# Editing a nanobody against a MarR family regulator

The target, a MarR family transcriptional regulator from Halobacteriales: MSANSKRSDWDSVESLDWMLSVDDRLLTYFGKHGPGLCPEAAGMLGLHVSFAEKRCETLCDHGFLRKCNTRYHLTDIGQQYLDTDE

The starting binder, a 119-residue nanobody: QVQLVESGGGLVQAGGSLRLSCAASGSISRVLAMGWYRQAPGKQRELVAAIIINGIPKYADSVKGRFTISRDNAKNTVYLQMNSLKPGDTAVYYCNLKKISSSGRPNYWGQGTQVTVSS

Co-folded model of the target and the binder:
């Protein structure tokens, strides 16, 4: 987004469309299995590894994961996203 | 599925303050954002403020510096503190919750709470 092309903060809220359904599956994987390598998640989920790496990095960029020593960890935000209230 | 209950609206003089609350219940996992929209008579519904799951607040230009959105995750409740209210803030305020699902991003709406600012 360029500053001149946006008219309000509303566009930023609407642009949350970045999250794909596969991102939910990756976050669910790390929530269930704990910190891990992206190729392991890709294998378990039937995803192409290079695609899964791109999504994991995107999830890091948005604060859902953090990468530490090649392993991806859920952040507090990632865990909060996954929590189910009954 | 998701129920949103708004409270805190009312009549207030210009320069005054109100605090709106919106409590969410039901299937409240996978929430991307919660926030507030408003609609004045004869106008389109507009975003006022939203808080994204990663905690980043967003505001309409017309309310920046006067309104503050916050979220209590333990209570699944979002708040809108409205200070320095102006007659132009008069509207019905609607709570909104955005989720992710396999087929889209469904929106859930509250029934609205009236805010009236008199001069």
């Amino acid at each position: 987004m360029s500053a001149n092309s946006k008219r309000s903060d509303w566009d930023s809220v609407e642009s949350l469309d970045w999250m794909l359904s596969v991102d939910d599956r990756l976050l669910t994987y790390f929530g269930k299995h704990g910190p891990g390598l992206c190729p392991e998640a890709a294998g378990m989920l039937g995803l192409h590894v290079s695609f899964a790496e791109k999504r994991c990095e995107t999830l890091c960029d948005h604060g859902f994961l953090r990468k530490c020593n090649t392993r991806y960890h859920l952040t507090d935000i990632g865990q909060q996203y996954l929590d189910t209230d009954e | 599925q998701v129920q949103l209950v708004e409270s805190g609206g009312g009549l207030v003089q210009a320069g005054g303050s109100l605090r709106l609350s919106c409590a969410a219940s039901g299937s409240i996992s996978r929430v991307l954002a919660m926030g507030w929209y408003r609609q004045a008579p004869g106008k389109q519904r507009e975003l006022v403020a939203a808080i994204i799951i990663n905690g980043i607040p967003k505001y309409a230009d017309s309310v920046k510096g006067r309104f503050t959105i916050s979220r209590d995750n333990a209570k699944n409740t979002v708040y809108l503190q409205m200070n320095s209210l102006k007659p132009g803030d008069t509207a019905v305020y609607y709570c909104n919750l955005k989720k992710i699902s396999s087929s889209g991003r469904p929106n859930y709406w509250g029934q609205g709470t009236q805010v009236t600012v008199s001069s």

The site combines target helices, including Asp24, Thr28, His62, Ile77, Gln80 and Tyr81, with loop residues such as Leu16, Met19, Leu20 and Phe64. Numbering is sequential along each chain, not by an antibody scheme. All structures and binding changes here were computed, not measured. Each variant was made from the best design so far, initially the starting nanobody, which the model could not place reliably on the target.

## 1. I53F+G55R

According to the prediction, I53F+G55R bound worse than the starting design. These CDR2 edits added an aromatic ring and replaced a flexible glycine with a positive side chain. Neither design docked convincingly, so contacts could not explain the loss.

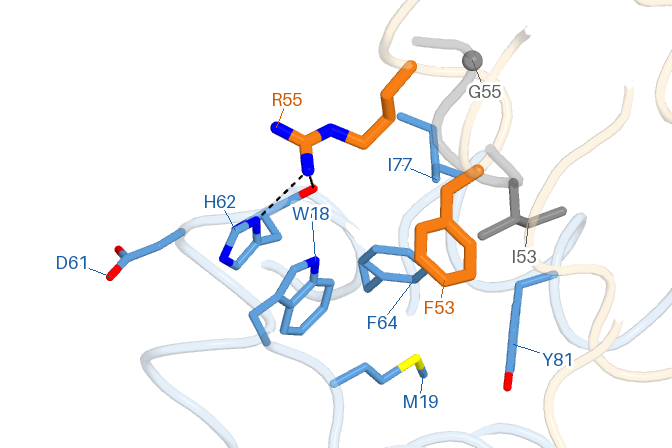
I53F+G55R near target His62, Phe64, Ile77 and Tyr81, with old side chains gray, new ones orange and target residues blue. Only one of the repeated predictions is pictured each time, with dashes for its possible hydrogen bonds; the text goes by what most predictions agree on, which may be fewer bonds.

## 2. I53V+Y59G

In simulations, I53V+Y59G was predicted to bind about as favorably as the starting design. Both edits trimmed CDR2, removing one carbon at 53 and the whole side chain at 59. The placement stayed uncertain, and neither edit was kept.

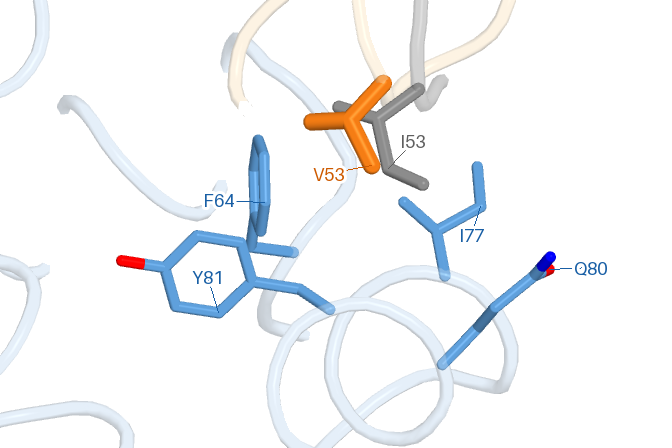
I53V with target Phe64, Ile77, Gln80 and Tyr81.

## 3. L32V+K58S

With L32V+K58S, predicted binding was essentially unchanged. A CDR1 hydrophobe became shorter and CDR2 lost a positive charge, but no dependable binding mode emerged. The starting design remained the reference.

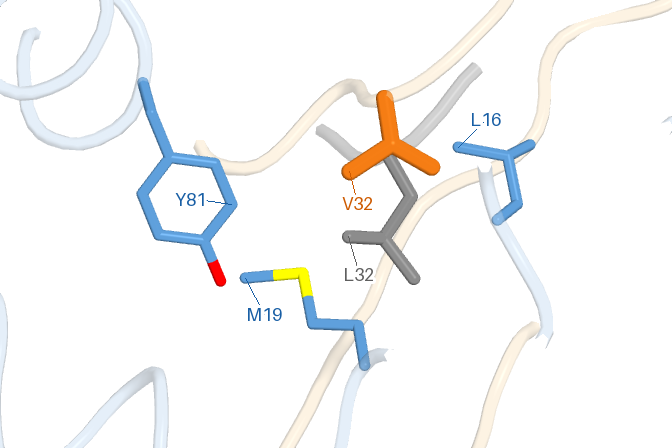
L32V with target Leu16, Met19 and Tyr81.

## 4. I28V+V31P

Swapping in I28V+V31P gave a weaker predicted binder. Both edits lay in CDR1, where proline would restrict the backbone and remove a hydrogen-bond donor. Without a trustworthy complex, the cause remained unknown.

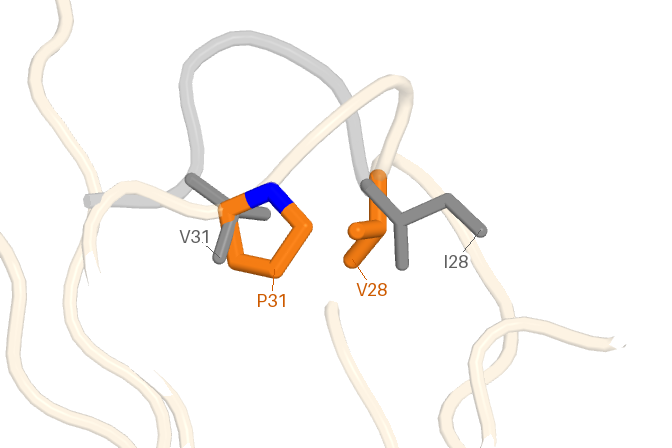
I28V+V31P, with the old binder laid onto the new pose and no target residue close enough to draw.

## 5. V31F+I53M

For V31F+I53M, computed affinity went down. The edits put an aromatic ring in CDR1 and a flexible hydrophobe in CDR2, and the model still could not settle on an interface. Both were discarded.

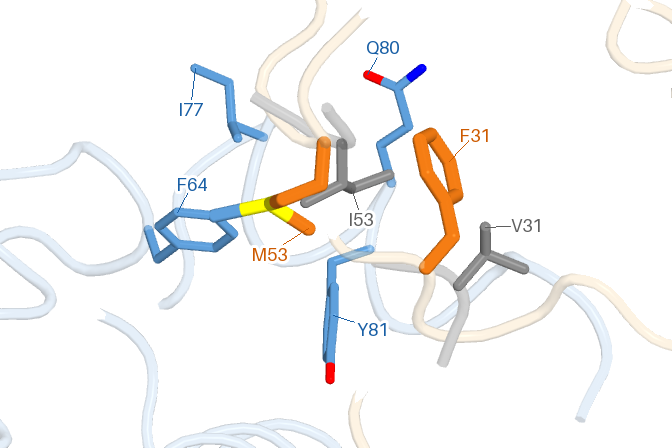
V31F+I53M with target Phe64, Ile77, Gln80 and Tyr81.

## 6. R30K+I100F

R30K+I100F was predicted to bind better than the starting design, and both edits were carried forward. A well-defined complex appeared for the first time. In CDR3, Phe100 rested against target Met19, Leu20, Ser21, Asp24 and Tyr81. In CDR1, Lys30 formed a salt bridge with target Asp24 and lay against Tyr81, sharing a backbone-to-backbone hydrogen bond with it.

A broad ring plausibly suited this largely hydrophobic patch, although the paired edits could not be credited separately.

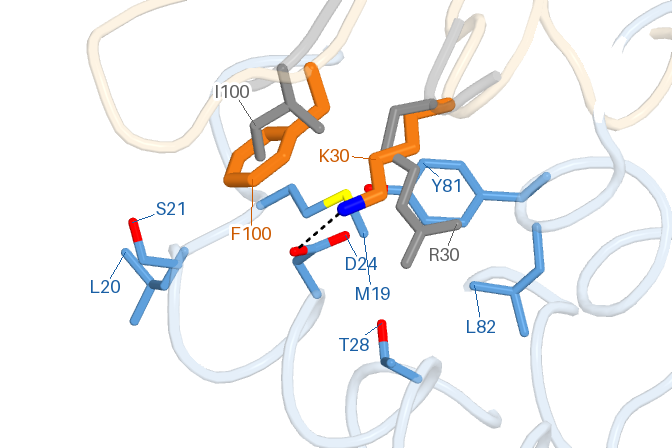
R30K+I100F with target Met19, Leu20, Ser21, Asp24 and Tyr81.

## 7. I28L+F100M

The I28L+F100M variant was predicted to bind less favorably than the best design so far. In CDR1, Ile28 had leaned on target Asp85 and hydrogen-bonded to it backbone to backbone, whereas Leu28 only grazed Asp83 and Asp85. Met100 kept target Met19, Asp24 and Tyr81 but lost Leu20 and Ser21. Either loss could have mattered.

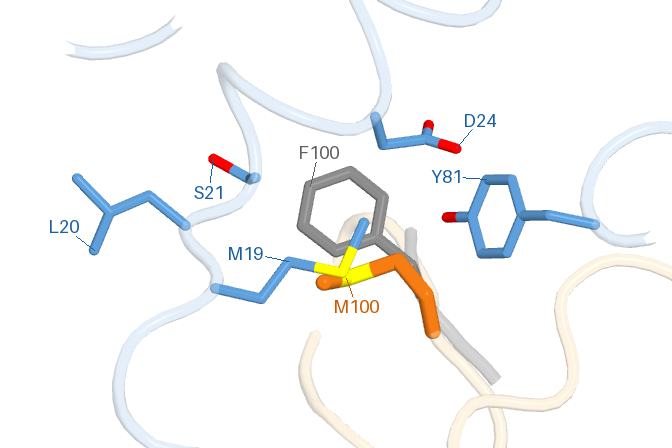
F100M with target Met19, Leu20, Ser21, Asp24 and Tyr81.

## 8. S29Q+R105M

Predicted binding deteriorated with S29Q+R105M. In CDR1, Ser29 had skimmed target residues 81 to 84, and Gln29 skimmed only Asp83 and Thr84. In CDR3, Arg105 had hydrogen-bonded to the backbone of target Leu16 and Met19. Methionine cannot donate such bonds and made only faint contact, a likely contributor to the decline.

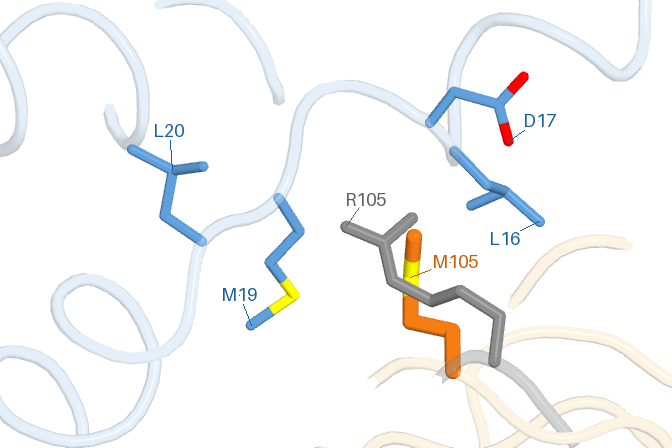
R105M with target Leu16, Asp17, Met19 and Leu20.

## 9. V31I+I52L

Introducing V31I+I52L left the nanobody binding much like the best design so far in the model. Binder residue 31 still brushed target Tyr81, and residue 52, in CDR2, still sat against target Leu16. These conservative hydrophobic swaps preserved the contacts and were not kept.

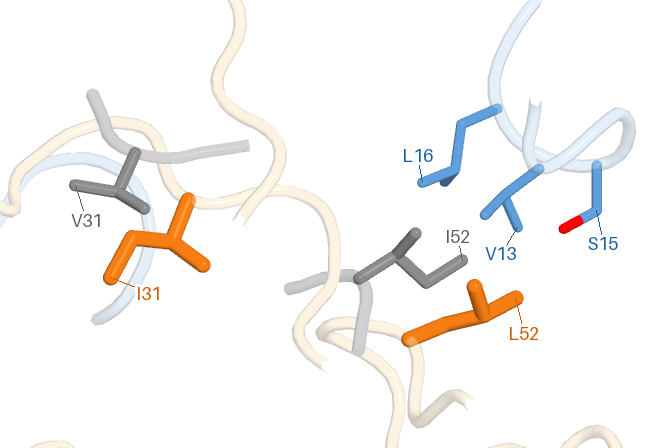
V31I+I52L with target Val13, Ser15 and Leu16.

## 10. N54W+P57Y

Computed affinity fell sharply for N54W+P57Y. In CDR2, Asn54 had lightly touched target His62 and Ile77, while Pro57 had no consistent partner. With aromatics at both positions, the model no longer placed the binder reliably. Crowding or an altered loop shape may have been responsible.

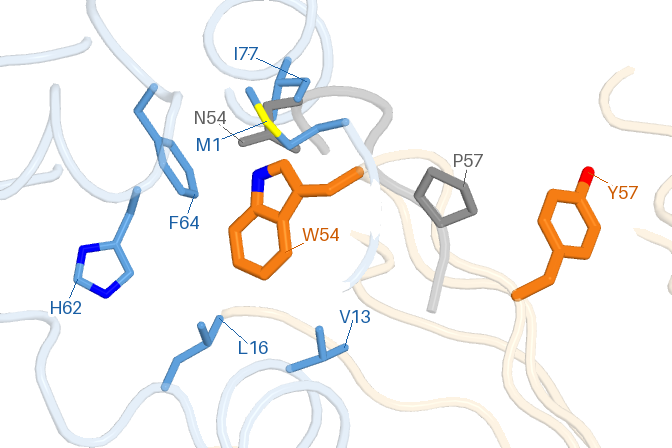
N54W+P57Y with target Val13, Leu16, His62, Phe64 and Ile77.

## 11. S29L+S102L

According to the prediction, S29L+S102L bound far worse than the best design so far. Both serines had been peripheral, Ser29 beside target residues 81 to 84 and Ser102, in CDR3, beside target Ser21. With two leucines, the defined complex was lost. Such light contacts did not explain so large an effect.

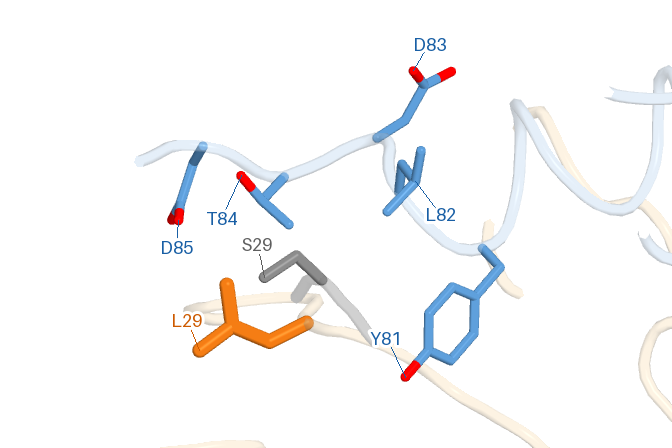
S29L with target Tyr81, Leu82, Asp83, Thr84 and Asp85.

## 12. I53H+F100T

In simulations, I53H+F100T was predicted to bind far less favorably, and its placement became uncertain. Ile53 had nestled against target Phe64, Ile77, Gln80 and Tyr81, and Phe100 had covered the patch around target Met19. Making both binder residues more polar, and one much smaller, probably undermined the hydrophobic center of the interface.

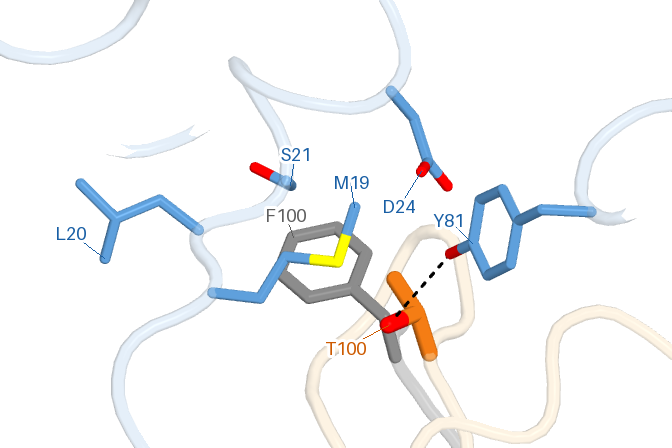
F100T with target Met19, Leu20, Ser21, Asp24 and Tyr81.

## 13. I28L+K30R

With I28L+K30R, predicted binding improved, and this variant became the best design so far. The binder shifted on the target. Leu28 gave up the contacts with target Asp85 and just reached Gln80 and Asp83. Arg30, the original residue restored, kept lysine's salt bridge to target Asp24 and its Tyr81 contacts, and added a hydrogen bond to Thr28.

Arginine's branched tip can serve several partners at once, which may explain the gain. The reversal also suggested that Phe100 had mattered more than Lys30 in variant 6.

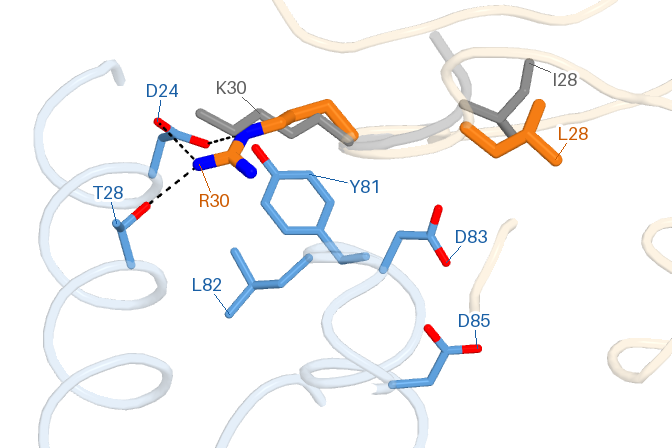
I28L+K30R with target Asp24, Thr28, Tyr81, Asp83 and Asp85.

## 14. K98R+S102E

Swapping in K98R+S102E made no real difference to predicted binding. In CDR3, Lys98 had lain against target Leu16, whereas Arg98 formed a salt bridge with Glu14. Glu102, like serine, only brushed target Ser21. Elsewhere, binder Ser27 and Ser29 gained hydrogen bonds to target Asp85 and Asp83, and binder Leu47 met target Asp9. The extra contacts brought no net benefit, and the pair was dropped.

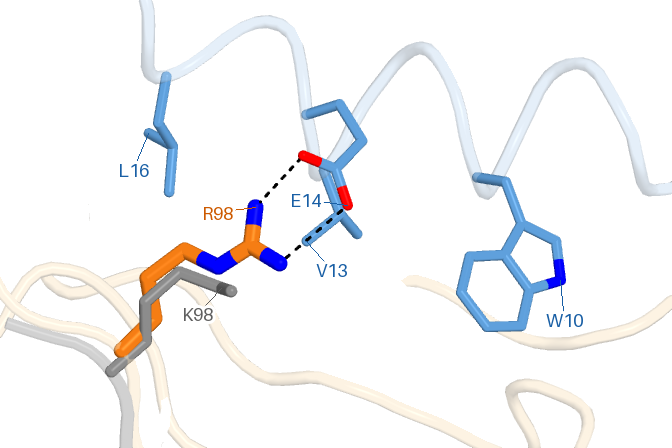
K98R with target Trp10, Val13, Glu14 and Leu16.

## 15. N54R+F100M

For N54R+F100M, computed affinity went down. Arg54 replaced asparagine's glancing contacts by lying against target His62 and hydrogen-bonding to its backbone, and binder Ser29 gained contact with target Thr84. Met100, however, retained only target Tyr81 from phenylalanine's patch. That lost coverage probably outweighed the additions.

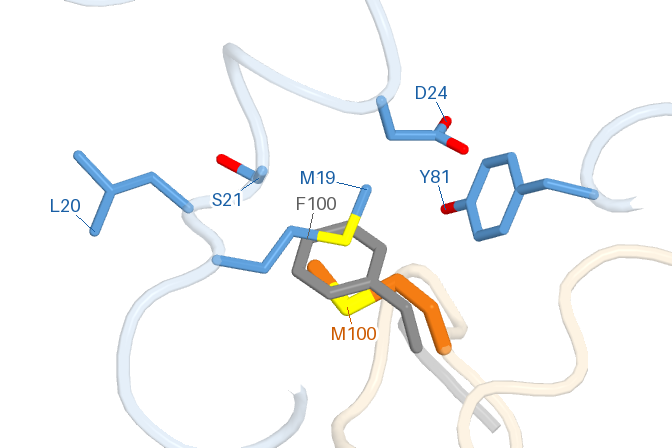
F100M with target Met19, Leu20, Ser21, Asp24 and Tyr81.

## 16. I52D+N54R

I52D+N54R was predicted to bind better than the best design so far, and both edits were kept. Asp52 largely withdrew from target Leu16, which isoleucine had rested against. Arg54 hydrogen-bonded to target His62 and lay along Ile77, residues that asparagine had scarcely reached.

Arginine's long hydrocarbon stem and polar tip seemed suited to this mixed surface, though Asp52 may also have contributed. Its success here pointed toward Met100 as the liability in variant 15.

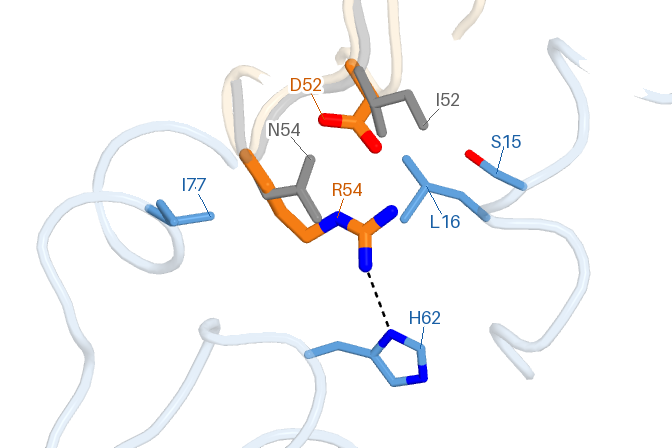
I52D+N54R with target Ser15, Leu16, His62 and Ile77.

## 17. V31G+R54H

The modelled binding of V31G+R54H was less favorable than that of the best design so far. Gly31, like valine, only grazed target Tyr81. His54 contacted target Phe64 and Ile77, and its hydrogen bond went to the backbone of His62. Binder Lys58 gained a hydrogen bond to target Ser12, but binder Ile53 lost its hold on Phe64. That loss, or a looser CDR1 with glycine, could account for the result.

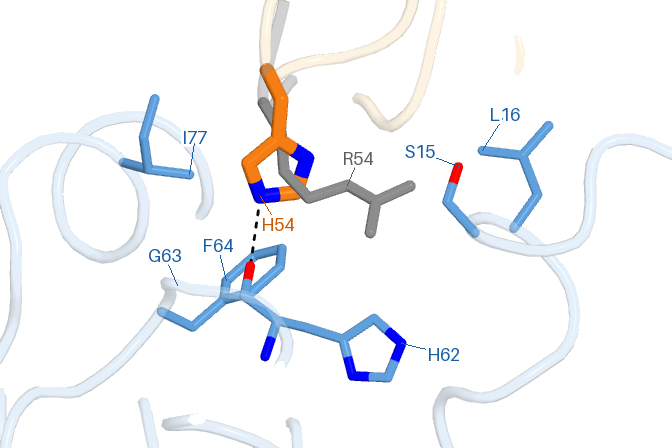
R54H with target Leu16, His62, Phe64 and Ile77.

## 18. S29R+F100S

Predicted binding deteriorated greatly with S29R+F100S, and the binder moved. Arg29 pressed against target Asp83 and Thr84, where serine had made only light contact nearby. Ser100 hydrogen-bonded to target Tyr81 and still met Met19, but lost Leu20, Ser21 and Asp24. Binder Arg30 traded its bond to target Thr28 for contacts with Leu82, and framework Asn73 lost a bond to target Gln80. The new interactions apparently could not replace the ring and the arrangement around it.

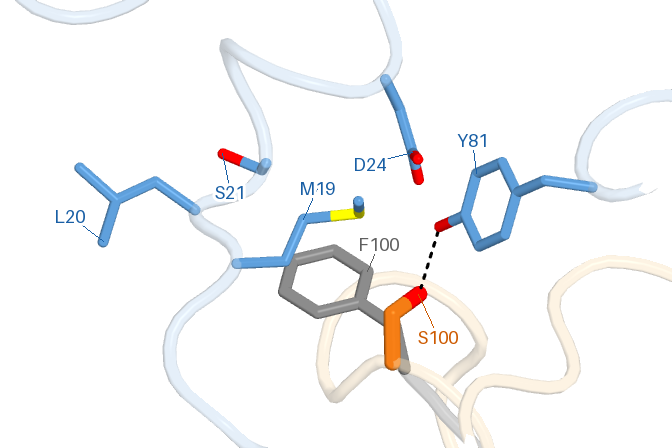
F100S with target Met19, Leu20, Ser21, Asp24 and Tyr81.

## 19. P57L+K98R

Introducing P57L+K98R produced a stronger predicted binder, and both edits were retained. Leu57, like proline, had no persistent target partner. Lys98 had by now been resting on target Trp10, and Arg98 merely brushed Glu14. These contacts did not explain the improvement. Since K98R had brought no gain when paired differently in variant 14, a change in CDR2 shape on removing proline was one untested possibility.

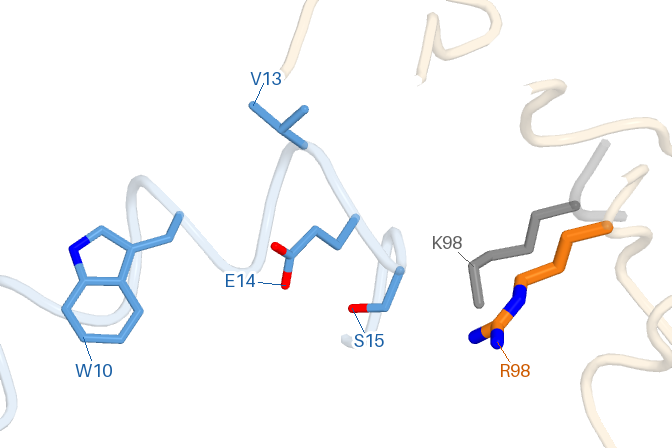
K98R with target Trp10, Val13, Glu14 and Ser15.

## What this target wants from a binder

The best design overall was variant 19: QVQLVESGGGLVQAGGSLRLSCAASGSLSRVLAMGWYRQAPGKQRELVAAIDIRGILKYADSVKGRFTISRDNAKNTVYLQMNSLKPGDTAVYYCNLRKFSSSGRPNYWGQGTQVTVSS

It carried I28L+I52D+N54R+P57L+K98R+I100F, had a confidently modelled interface, and was predicted to bind far better than the starting nanobody.

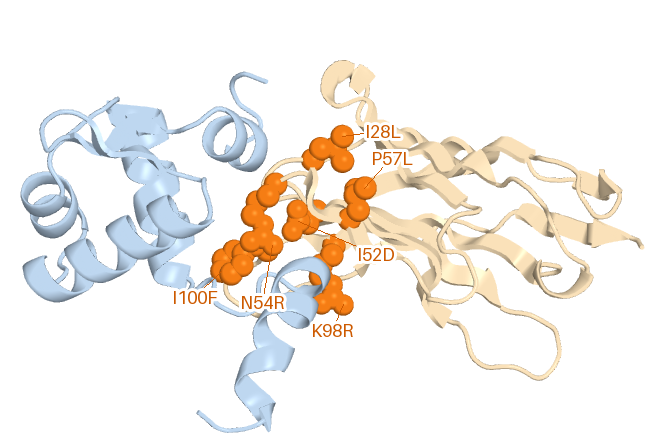
The final complex, with the target pale blue, the binder pale orange and side chains that differ from the start as orange spheres.

The predictions favored a hydrophobic center built around target Tyr81. Binder position 100 did best with phenylalanine, spanning target Met19, Leu20, Ser21, Asp24 and Tyr81. Binder Ile53 supplied a branched hydrophobe for target Phe64, Ile77, Gln80 and Tyr81, while the nonpolar Leu32 lay against target Leu16 and Tyr81.

Around that center, the predictions favored long hydrogen-bond donors. Binder Arg30 paired with target Asp24, bonded to Thr28 and held Tyr81 through its backbone. Arg54 bonded to target His62 while lying against Leu16, Phe64 and Ile77. Arg105 bonded to the target backbone at Leu16 and Met19.

The predictions disfavored variants with methionine or small polar residues at binder position 100, larger residues at 29, phenylalanine, methionine or histidine at 53, tryptophan or histidine at 54, and methionine at 105. Every edit was tested with a partner, so these preferences remain inferences. Overall, the model favored keeping the hydrophobic center covered, and extra peripheral contacts did not make up for exposing it.